Target, a DUF551 domain-containing protein from Pseudomonadaceae: MSEWISVETALPSDEEGTVAVLTKENDVLTAWATYWSGARSDFACWTFPHPDDDDSVVTHWCRLPPLPKA
Starting binder, a nanobody: QVQLQESGGGLVQPGGSLRLSCAASGDFSSLQSVGWYRQAPGHQRELVAVKYKNQPDIYTESVKGRFTISRDNARKMVYLQMNSLKPEDTAVYYCNAVRVPDRRPGGEPYDYWGQGTQVTVSS

This is the structural model for those sequences.
């Protein structure tokens, strides 16, 4: 069972892809942690599918199950 | 396209304060984060502070409690308030901003840098 992870404890790796996020407003959305590539590999920001969500402060995240096959 | 211009650097005594300003031109509202980095002679550029739209701000440990980053969207300004300055804070300070135009997992960020402003803390 996936558990909610605080962003102050850990961020998802770049391999996690899309995760569920819990916001300060207590909404559940999908997002991904965006990282710099190459030697700089550090966290850049949270990215949401829809730009209207860009100001949603992420407090927790959890892994999503693998996507169903097409 | 974003252009960044720093100001507010100078010479200050230990224990003093400075406020750095960074004026942005272009599409400020799309910037996912803004930040300050610094580089002392003979050292690599290091993170000082980053303010995110959607994540708590971060500070390098040596400045926590002394420096505060802020962002004014209406004026397109980024600030760094530096209190209790120490000689080890002497460096060129650079304003940084980040955009992620490709909204998909694995999308590559882009950053923008200012020219830098010198801060010197010495008696």
């Amino acid at each position: 069972m996936s558990e909610w992870i605080s962003v102050e404890t850990a961020l998802p790796s770049d391999e996690e892809g899309t995760v569920a996020v819990l916001t300060k407003e207590n909404d559940v959305l999908t997002a991904w942690a965006t990282y710099w590539s190459g030697a700089r590999s550090d966290f850049a920001c949270w990215t949401f599918p829809h730009p209207d969500d860009d100001d949603s402060v992420v407090t927790h995240w959890c892994r999503l199950p693998p996507l169903p096959k097409a | 396209q974003v252009q960044l211009q720093e100001s507010g650097g100078g010479l200050v005594q230990p224990g003093g304060s400075l406020r750095l300003s960074c004026a942005a031109s272009g599409d400020f509202s799309s910037l996912q984060s803004v930040g300050w980095y610094r580089q002392a002679p003979g050292h690599q550029r290091e993170l000082v502070a980053v303010k995110y739209k959607n994540q708590p701000d971060i500070y390098t440990e040596s400045v926590k409690g002394r420096f505060t980053i802020s962002r004014d969207n209406a004026r397109k300004m980024v600030y760094l308030q530096m209190n209790s300055l120490k000689p080890e804070d002497t460096a060129v300070y650079y304003c940084n901003a980040v955009r992620v135009p490709d909204r998909r997992p694995g999308g590559e960020p882009y950053d923008y840098w200012g020219q830098g402003t010198q801060v010197t803390v010495s008696s």

DUF stands for "domain of unknown function", and the target sequence here may be only one domain of the protein. Residues in both chains are numbered sequentially as shown, so the nanobody numbers do not follow an antibody scheme.

The nanobody sits on a face of the target built largely from strands. W32, T34, Y35 and W36 lie on one stretch of it, and D42, F43, A44, C45, W46 and T47 on another. Around them are F48, P49 and P51, the acidic residues D54 and D55, and a loop containing E8. The surface is therefore rich in aromatic rings, with negative charges close by.

In the starting design, the binder's CDR2 lies along F43 and W46, where N54 makes hydrogen bonds to the target's backbone. Its long CDR3 covers W32, T34 and W36 and reaches D54 through R103. CDR1 contributes Q32, which touches C45 and hydrogen-bonds to D54. Every effect on binding described below comes from a model's structure predictions, and none has been tested at the bench.

The first variant is R104V, in CDR3. It ranks about level with the starting design. R104 meets the target through its own backbone, which hydrogen-bonds to W32, and V104 keeps that bond. The long charged side chain has no listed contact of its own, which probably explains why its loss matters so little. The starting design remains the parent.

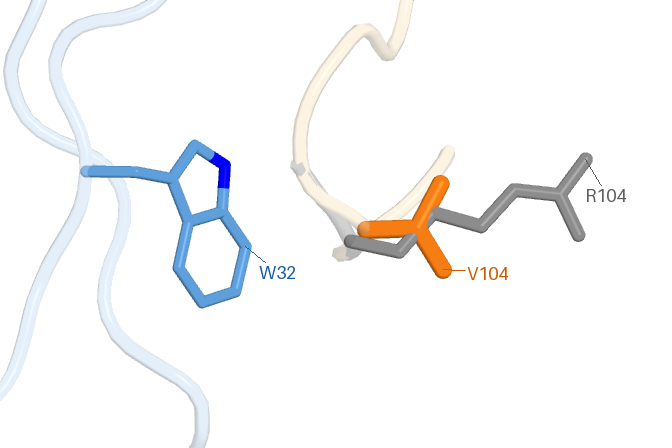
R104V in close-up, with the old side chain in gray, the new one in orange and the target's W32 in blue. Here and below, any dashes link polar atoms that lie close in one sampled model; the discussion ignores those that don't recur across predictions.

Next door in CDR3, the change is P105W. This variant ranks lower than the parent and is predicted to weaken binding. P105 rests against the target's W32. With tryptophan there, the model no longer settles on a placement it trusts, so there are no new contacts to read. The likeliest reason is size, since a large ring system replaces a small, compact side chain. The parent is unchanged.

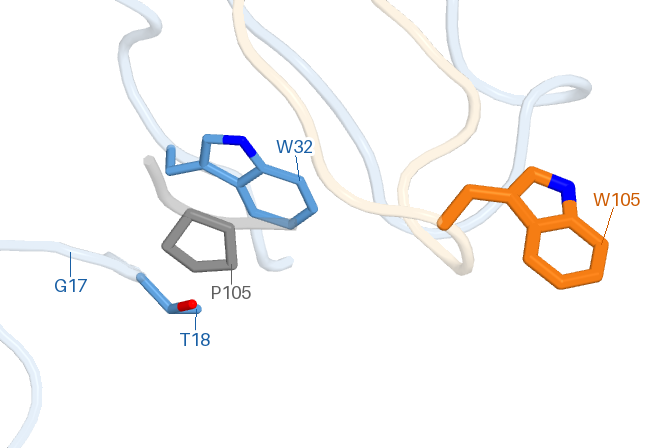
P105W laid onto the earlier design's pose, with the target's G17, T18 and W32.

G107L puts a bulky side chain where CDR3 has none. It ranks lower than the parent, with weaker binding predicted. G107 lies close to the target's T34 and Y35 but makes little contact with either. Once leucine is there, the predicted pose becomes unreliable. Added bulk at a close approach is a reasonable suspect. The starting design still stands.

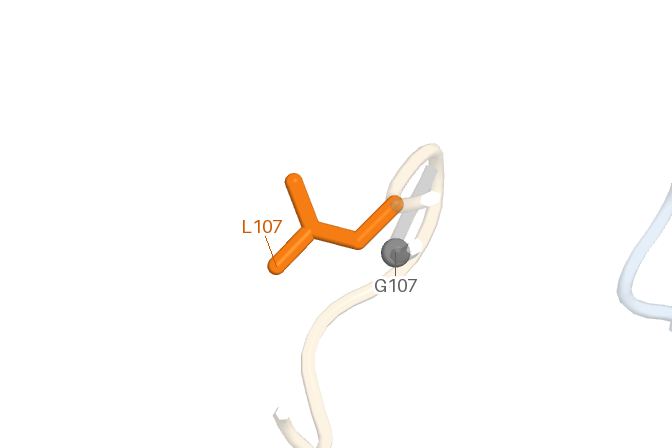
The G107L change, with no target residue close enough to be drawn.

In CDR2, Y52E swaps an aromatic side chain for an acidic one. The variant falls far below the parent, and the model predicts a severe loss of binding. Y52 lies against the target's F43, a greasy aromatic partner. Glutamate is charged and has no ring to offer F43, which may be why no dependable pose emerges. The change is not carried forward.

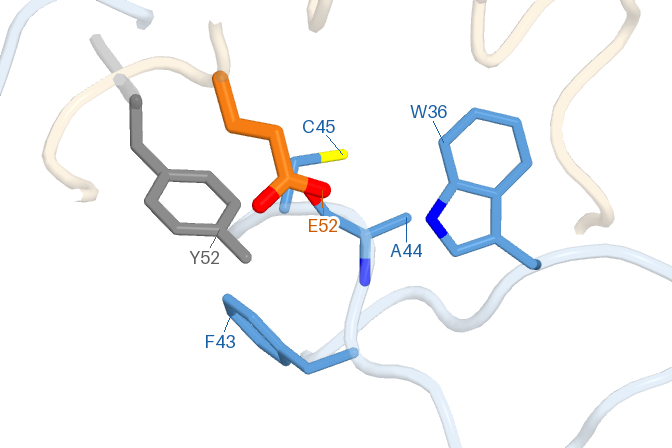
Y52E beside the target's W36, F43, A44 and C45.

One residue along, K53R exchanges one positive side chain for another. This variant ranks higher than the parent, and binding is predicted to strengthen. K53 only packs against the target's D54. R53 packs on both D54 and D55 and forms salt bridges with the pair. Arginine spreads its charge over a broader group than lysine does, which plausibly helps it serve two acids at once. K53R becomes the new parent.

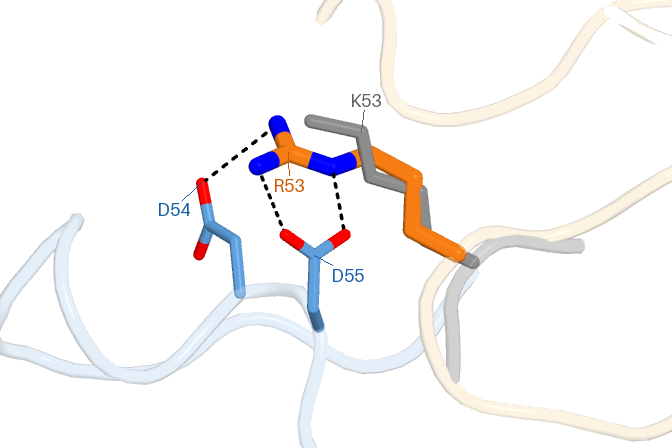
K53R facing the target's D54 and D55.

P109M replaces a CDR3 proline with a longer, more flexible hydrophobic side chain. It ranks far lower than the parent, and a large loss of binding is predicted. P109 is well buried, touching the target's T34, Y35, W36 and A44. Methionine is also hydrophobic, so greasiness alone does not seem to be enough here. Its length and flexibility may suit the site poorly, though without a trusted pose this remains a guess. The parent keeps P109.

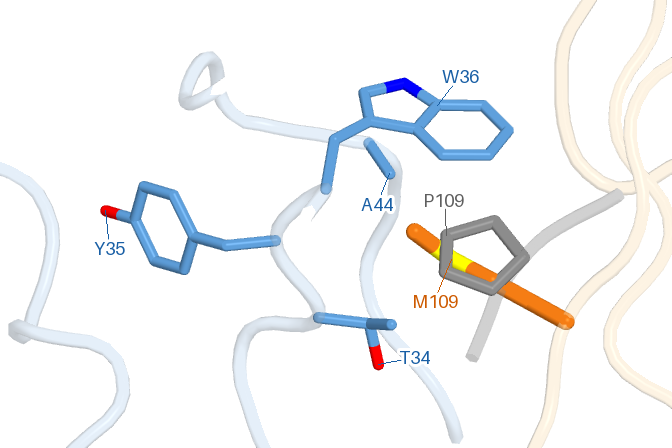
P109M with the target's T34, Y35, W36 and A44.

Still in CDR3, R103L removes a positive charge. The variant drops far below the parent, with binding predicted to weaken greatly. R103 does several jobs at once: it forms a salt bridge with the target's D54, hydrogen-bonds to the backbone of F48 and packs on P51. Leucine can offer grease to P51 but can neither pair with the acid nor make the hydrogen bond. The model finds no convincing pose for it, and R103 stays.

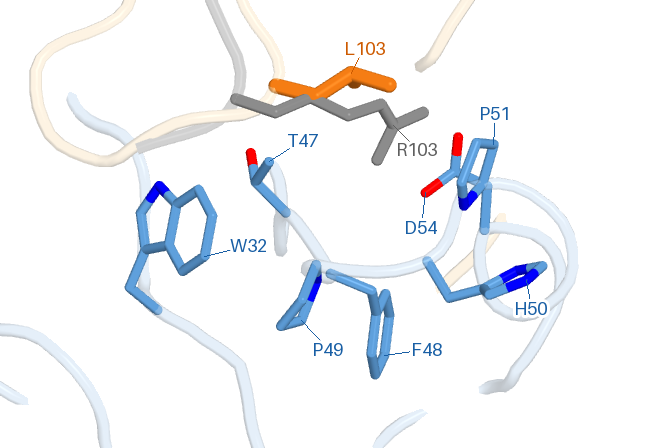
R103L among the target's W32, T47, F48, P49, H50, P51 and D54.

P56R brings a long, positive side chain into CDR2. It ranks higher than the parent and is predicted to strengthen binding. P56 makes only slight contact with the target's V57. R56 instead reaches E8, packing on it and forming a salt bridge, while neighboring Y52 also gains contact with A44. Placing a positive charge within reach of an unpaired acid is the simplest explanation. P56R joins K53R in the new parent.

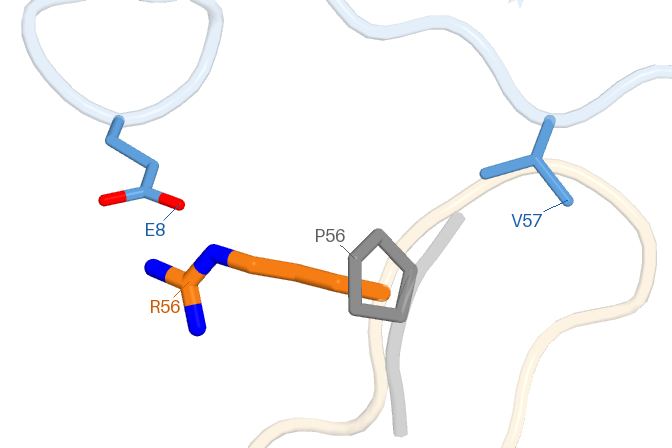
P56R near the target's E8 and V57.

The next variant combines three changes: Y52A and R53K in CDR2, and D111W in CDR3. Together they rank lower than the parent, and weaker binding is predicted. A52 gives up the tyrosine's contacts with F43 and A44 for a smaller one with C45. K53 loses the salt bridges to D54 and D55, while W111 loses the one to R40 and keeps its packing on W36. Some contacts appear elsewhere, including a hydrogen bond from Y37 to the target's D42. The losses fit the lower rank, but the trio does not show which change is responsible. None is kept.

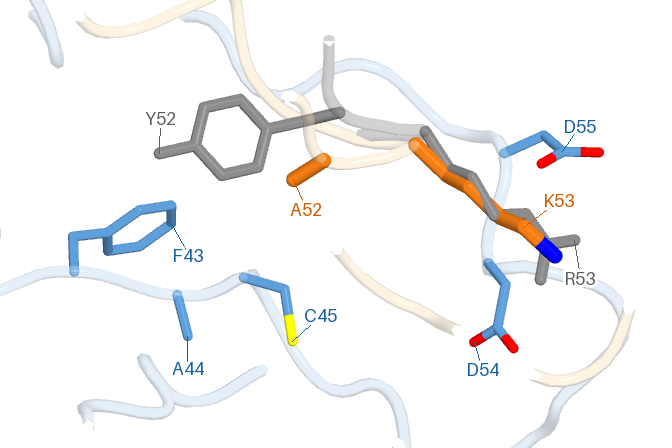
Y52A and R53K with the target's F43, A44, C45, D54 and D55.

R103L now returns on the improved parent, which carries K53R and P56R. Again it ranks far lower, with a large loss of binding predicted. This time the contacts can be read. L103 only grazes W32, T47 and P51, and both the salt bridge to D54 and the hydrogen bond to the backbone of F48 are gone. Q32 also loses its hydrogen bond to D54. The extra arginines in CDR2 evidently do not make up for the one missing from CDR3 in the model. The parent holds.

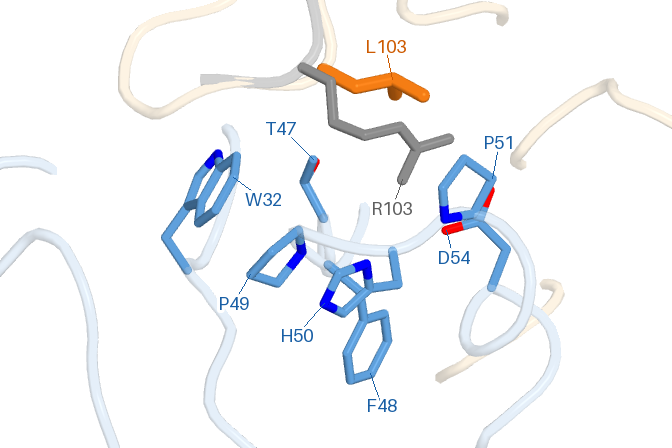
R103L on the updated parent, with the target's W32, T47, F48, P49, H50, P51 and D54.

G107S offers CDR3 a much smaller addition than leucine. The variant ranks about the same as the parent, with no real change in predicted binding. S107 stays near T34 and Y35 with the same faint contact as the glycine, and R103 picks up some packing on T47. A side chain this small seems to be tolerated without earning anything. The parent keeps G107.

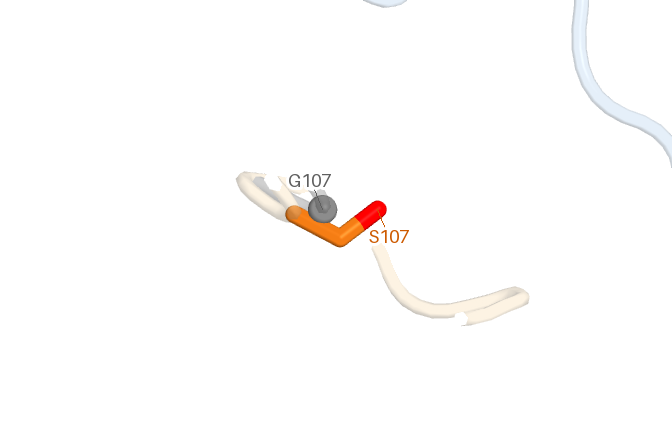
G107S in CDR3, where no target residue is close enough to be drawn.

Y110D trades a large aromatic side chain for a small acidic one. Surprisingly for so drastic a swap, it ranks level with the parent. The contacts offer an explanation: Y110 hardly meets the target's W36, and neither does D110. A side chain that does little at the interface can probably change its chemistry at little cost. Y110 remains.

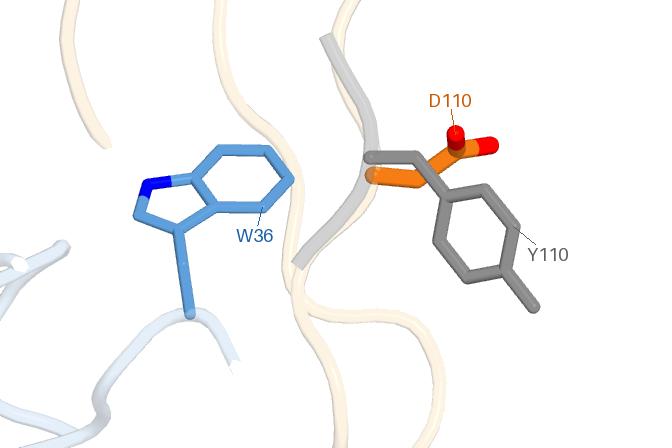
Y110D beside the target's W36.

Three changes come together next: Q55A and I58R in CDR2, and E108G in CDR3. The combined variant ranks higher than the parent, and stronger binding is predicted. A55 keeps contact with F43 but gives up V7 and W46, including a hydrogen bond to W46. G108 drops the hydrogen bonds E108 made to S37. The clear gain is at position 58, where isoleucine had no steady contact and arginine forms a salt bridge with the target's D42. That bridge is a natural candidate for the improvement, but the changes were never separated, so the credit belongs to the set. All three enter the new parent.

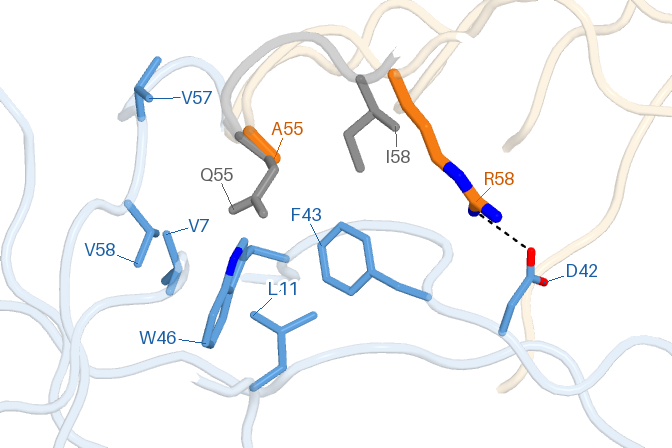
Q55A and I58R near the target's V7, L11, D42, F43, W46, V57 and V58.

At R103, the change is now to an aromatic residue: R103Y. It ranks far lower than the parent, and binding is predicted to weaken greatly. The whole pose shifts, and Y103 ends up with no steady contact on the target. The salt bridge to D54 is lost, along with R53's packing on D55 and the backbone hydrogen bond from R104 to W32. Tyrosine can hydrogen-bond and stack, but it lacks the positive charge that D54 appears to call for. The parent keeps its arginine.

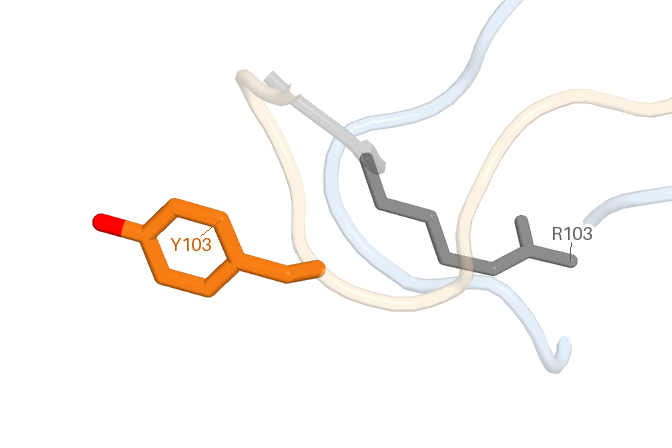
R103Y in its new pose with the old binder laid onto it, and no target residue close enough to be drawn.

Another trio follows: L31A in CDR1, A55Y in CDR2 and D111E in CDR3. It ranks lower than the parent, with weaker binding predicted. The contact list would suggest otherwise. Y55 reaches V7, L11, F43 and W46, far more than A55 does, while E111 keeps both the packing on W36 and the salt bridge with R40. Position 31 has no steady contact before or after. The contacts do not explain this result, and the three changes cannot be told apart. The parent is unchanged.

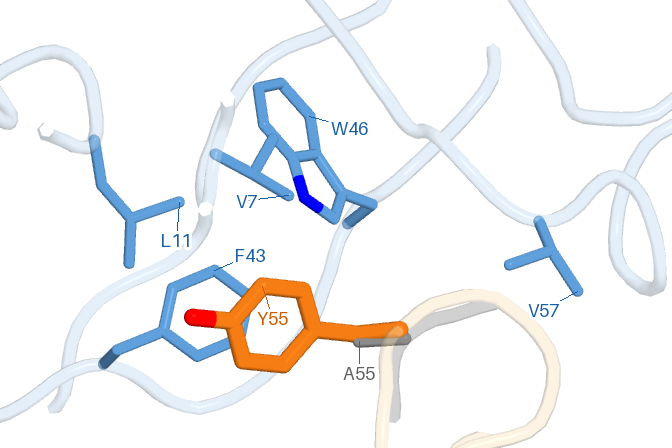
A55Y among the target's V7, L11, F43, W46 and V57.

P109I puts a branched hydrophobic side chain where methionine was tried earlier. The variant ranks higher than the parent, and binding is predicted to strengthen. I109 packs on W36 and A44 but gives up T34 and Y35, and two contacts with R40 disappear: a hydrogen bond from Y37 and the salt bridge from D111. In return, N96 and W113 now pack on W36. A compact, greasy side chain that lets more of the binder close around W36 is a plausible reading. P109I goes into the new parent.

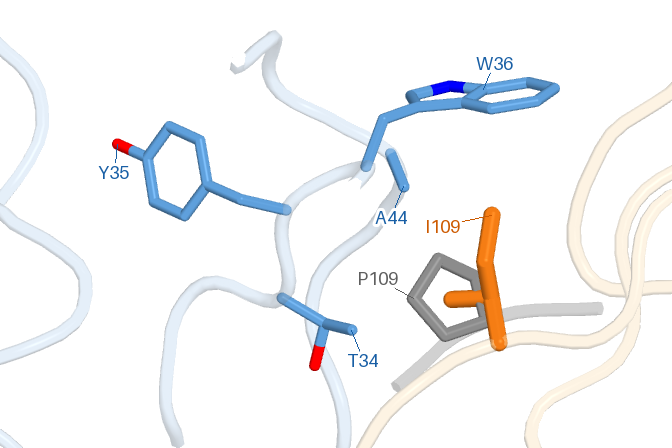
P109I with the target's T34, Y35, W36 and A44.

The next variant makes three changes to that parent: A55K, G107A and I109A. It ranks far lower, with a large loss of binding predicted. No reliable pose comes out, so what the new side chains do is unknown. Before the change, A55 packs on F43 and I109 on W36 and A44, while G107 only brushes T34. Shrinking I109 would remove greasy surface from W36, and A55K would set a charge beside an aromatic ring. Either might hurt, but the trio cannot say which does. All three are dropped.

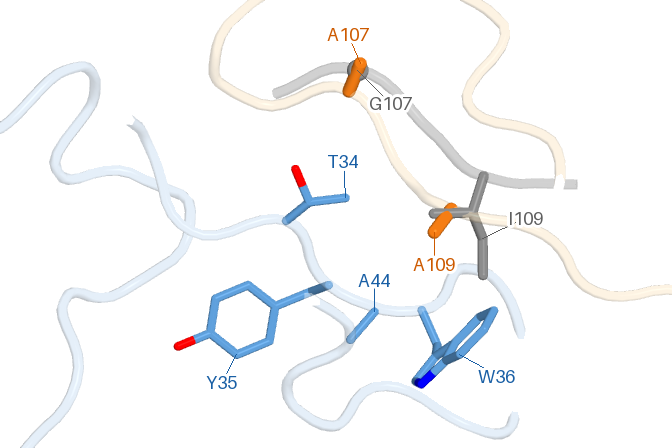
G107A and I109A near the target's T34, Y35, W36 and A44.

G107S comes back, now alongside I109. Once more it ranks about the same as the parent. The faint touch on T34 fades, and R104's backbone hydrogen bond to W32 is no longer seen, yet the predicted binding hardly moves. Glycine and serine look interchangeable here, probably because neither gives the target much to hold. The parent stays with glycine.

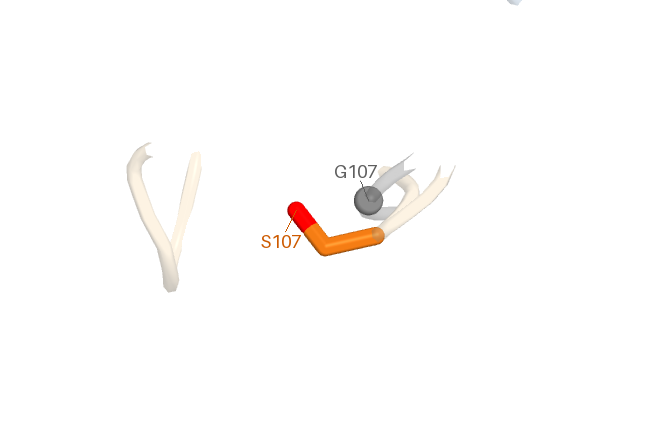
G107S on the parent carrying I109, with no target residue close enough to be drawn.

R103H tests a smaller side chain that can carry a positive charge only part of the time. It ranks far below the parent, and a severe loss of binding is predicted. H103 is not idle: it packs on P49 and P51 and hydrogen-bonds to D54. However, the salt bridge to D54, the hydrogen bond to the backbone of F48 and the packing on W32 are all lost. A partial replacement for arginine's charge and reach does not appear to be enough. The parent is kept.

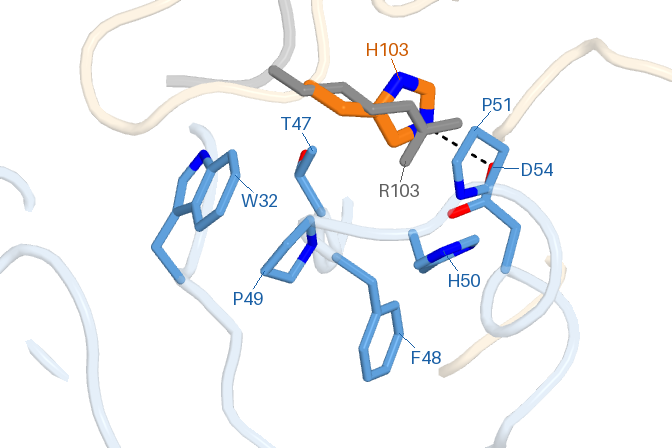
R103H with the target's W32, T47, F48, P49, H50, P51 and D54.

That parent is the best design overall. It differs from the start by K53R, Q55A, P56R, I58R, E108G and P109I, and it ranks far higher, with a confidently predicted interface.

Final binder: QVQLQESGGGLVQPGGSLRLSCAASGDFSSLQSVGWYRQAPGHQRELVAVKYRNARDRYTESVKGRFTISRDNARKMVYLQMNSLKPEDTAVYYCNAVRVPDRRPGGGIYDYWGQGTQVTVSS

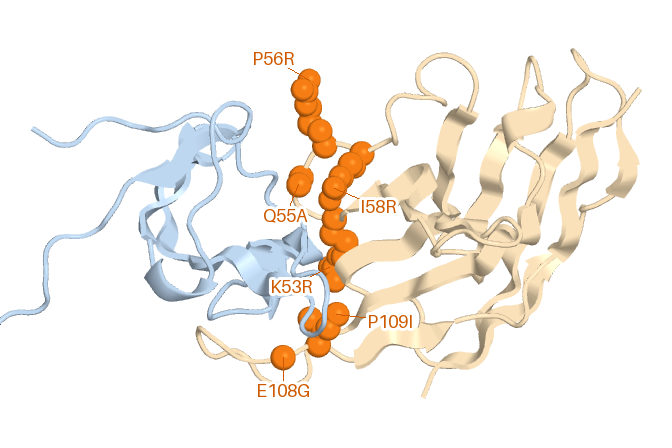
The whole final complex, with the target in pale blue, the binder in pale orange and the side chains that differ from the start as orange spheres.

What does this target want from a binder? Above all, the predictions favor arginine at 103. Leucine, tyrosine and histidine all fall far behind there, and none keeps both the salt bridge to D54 and the hydrogen bond to the backbone of F48. Positive charge also pays in CDR2. Arginine at 53 answers D54 and D55, and arginine at 56 answers E8, each ranking higher as a single change. Arginine at 58 pairs with D42, but it arrived with two other changes, so its own share is unproven.

The aromatic and greasy surface asks for something different. Position 52 favors tyrosine against F43 and A44: glutamate fails badly, and alanine appears only in a trio that ranks lower. Position 109 favors a compact hydrophobic side chain against W36 and A44. Isoleucine outranks proline, methionine does far worse than proline, and alanine is seen only within a failing trio. At 55, small alanine belongs to a successful set, while tyrosine and lysine appear only in unsuccessful ones, so the preference there is tentative.

Some positions call for restraint. Tryptophan at 105 and leucine at 107 both rank lower, so added bulk is best avoided where CDR3 runs close to the target, although serine at 107 is harmless. Positions 104 and 110 tolerate the changes tried, which makes them poor places to look for gains but possible places to adjust other properties. Position 111 remains unresolved, since it was only ever changed in company. In short, the predictions favor arginines set against the target's acids, a tyrosine and a compact greasy residue against its aromatic strands, and no acidic side chain facing F43.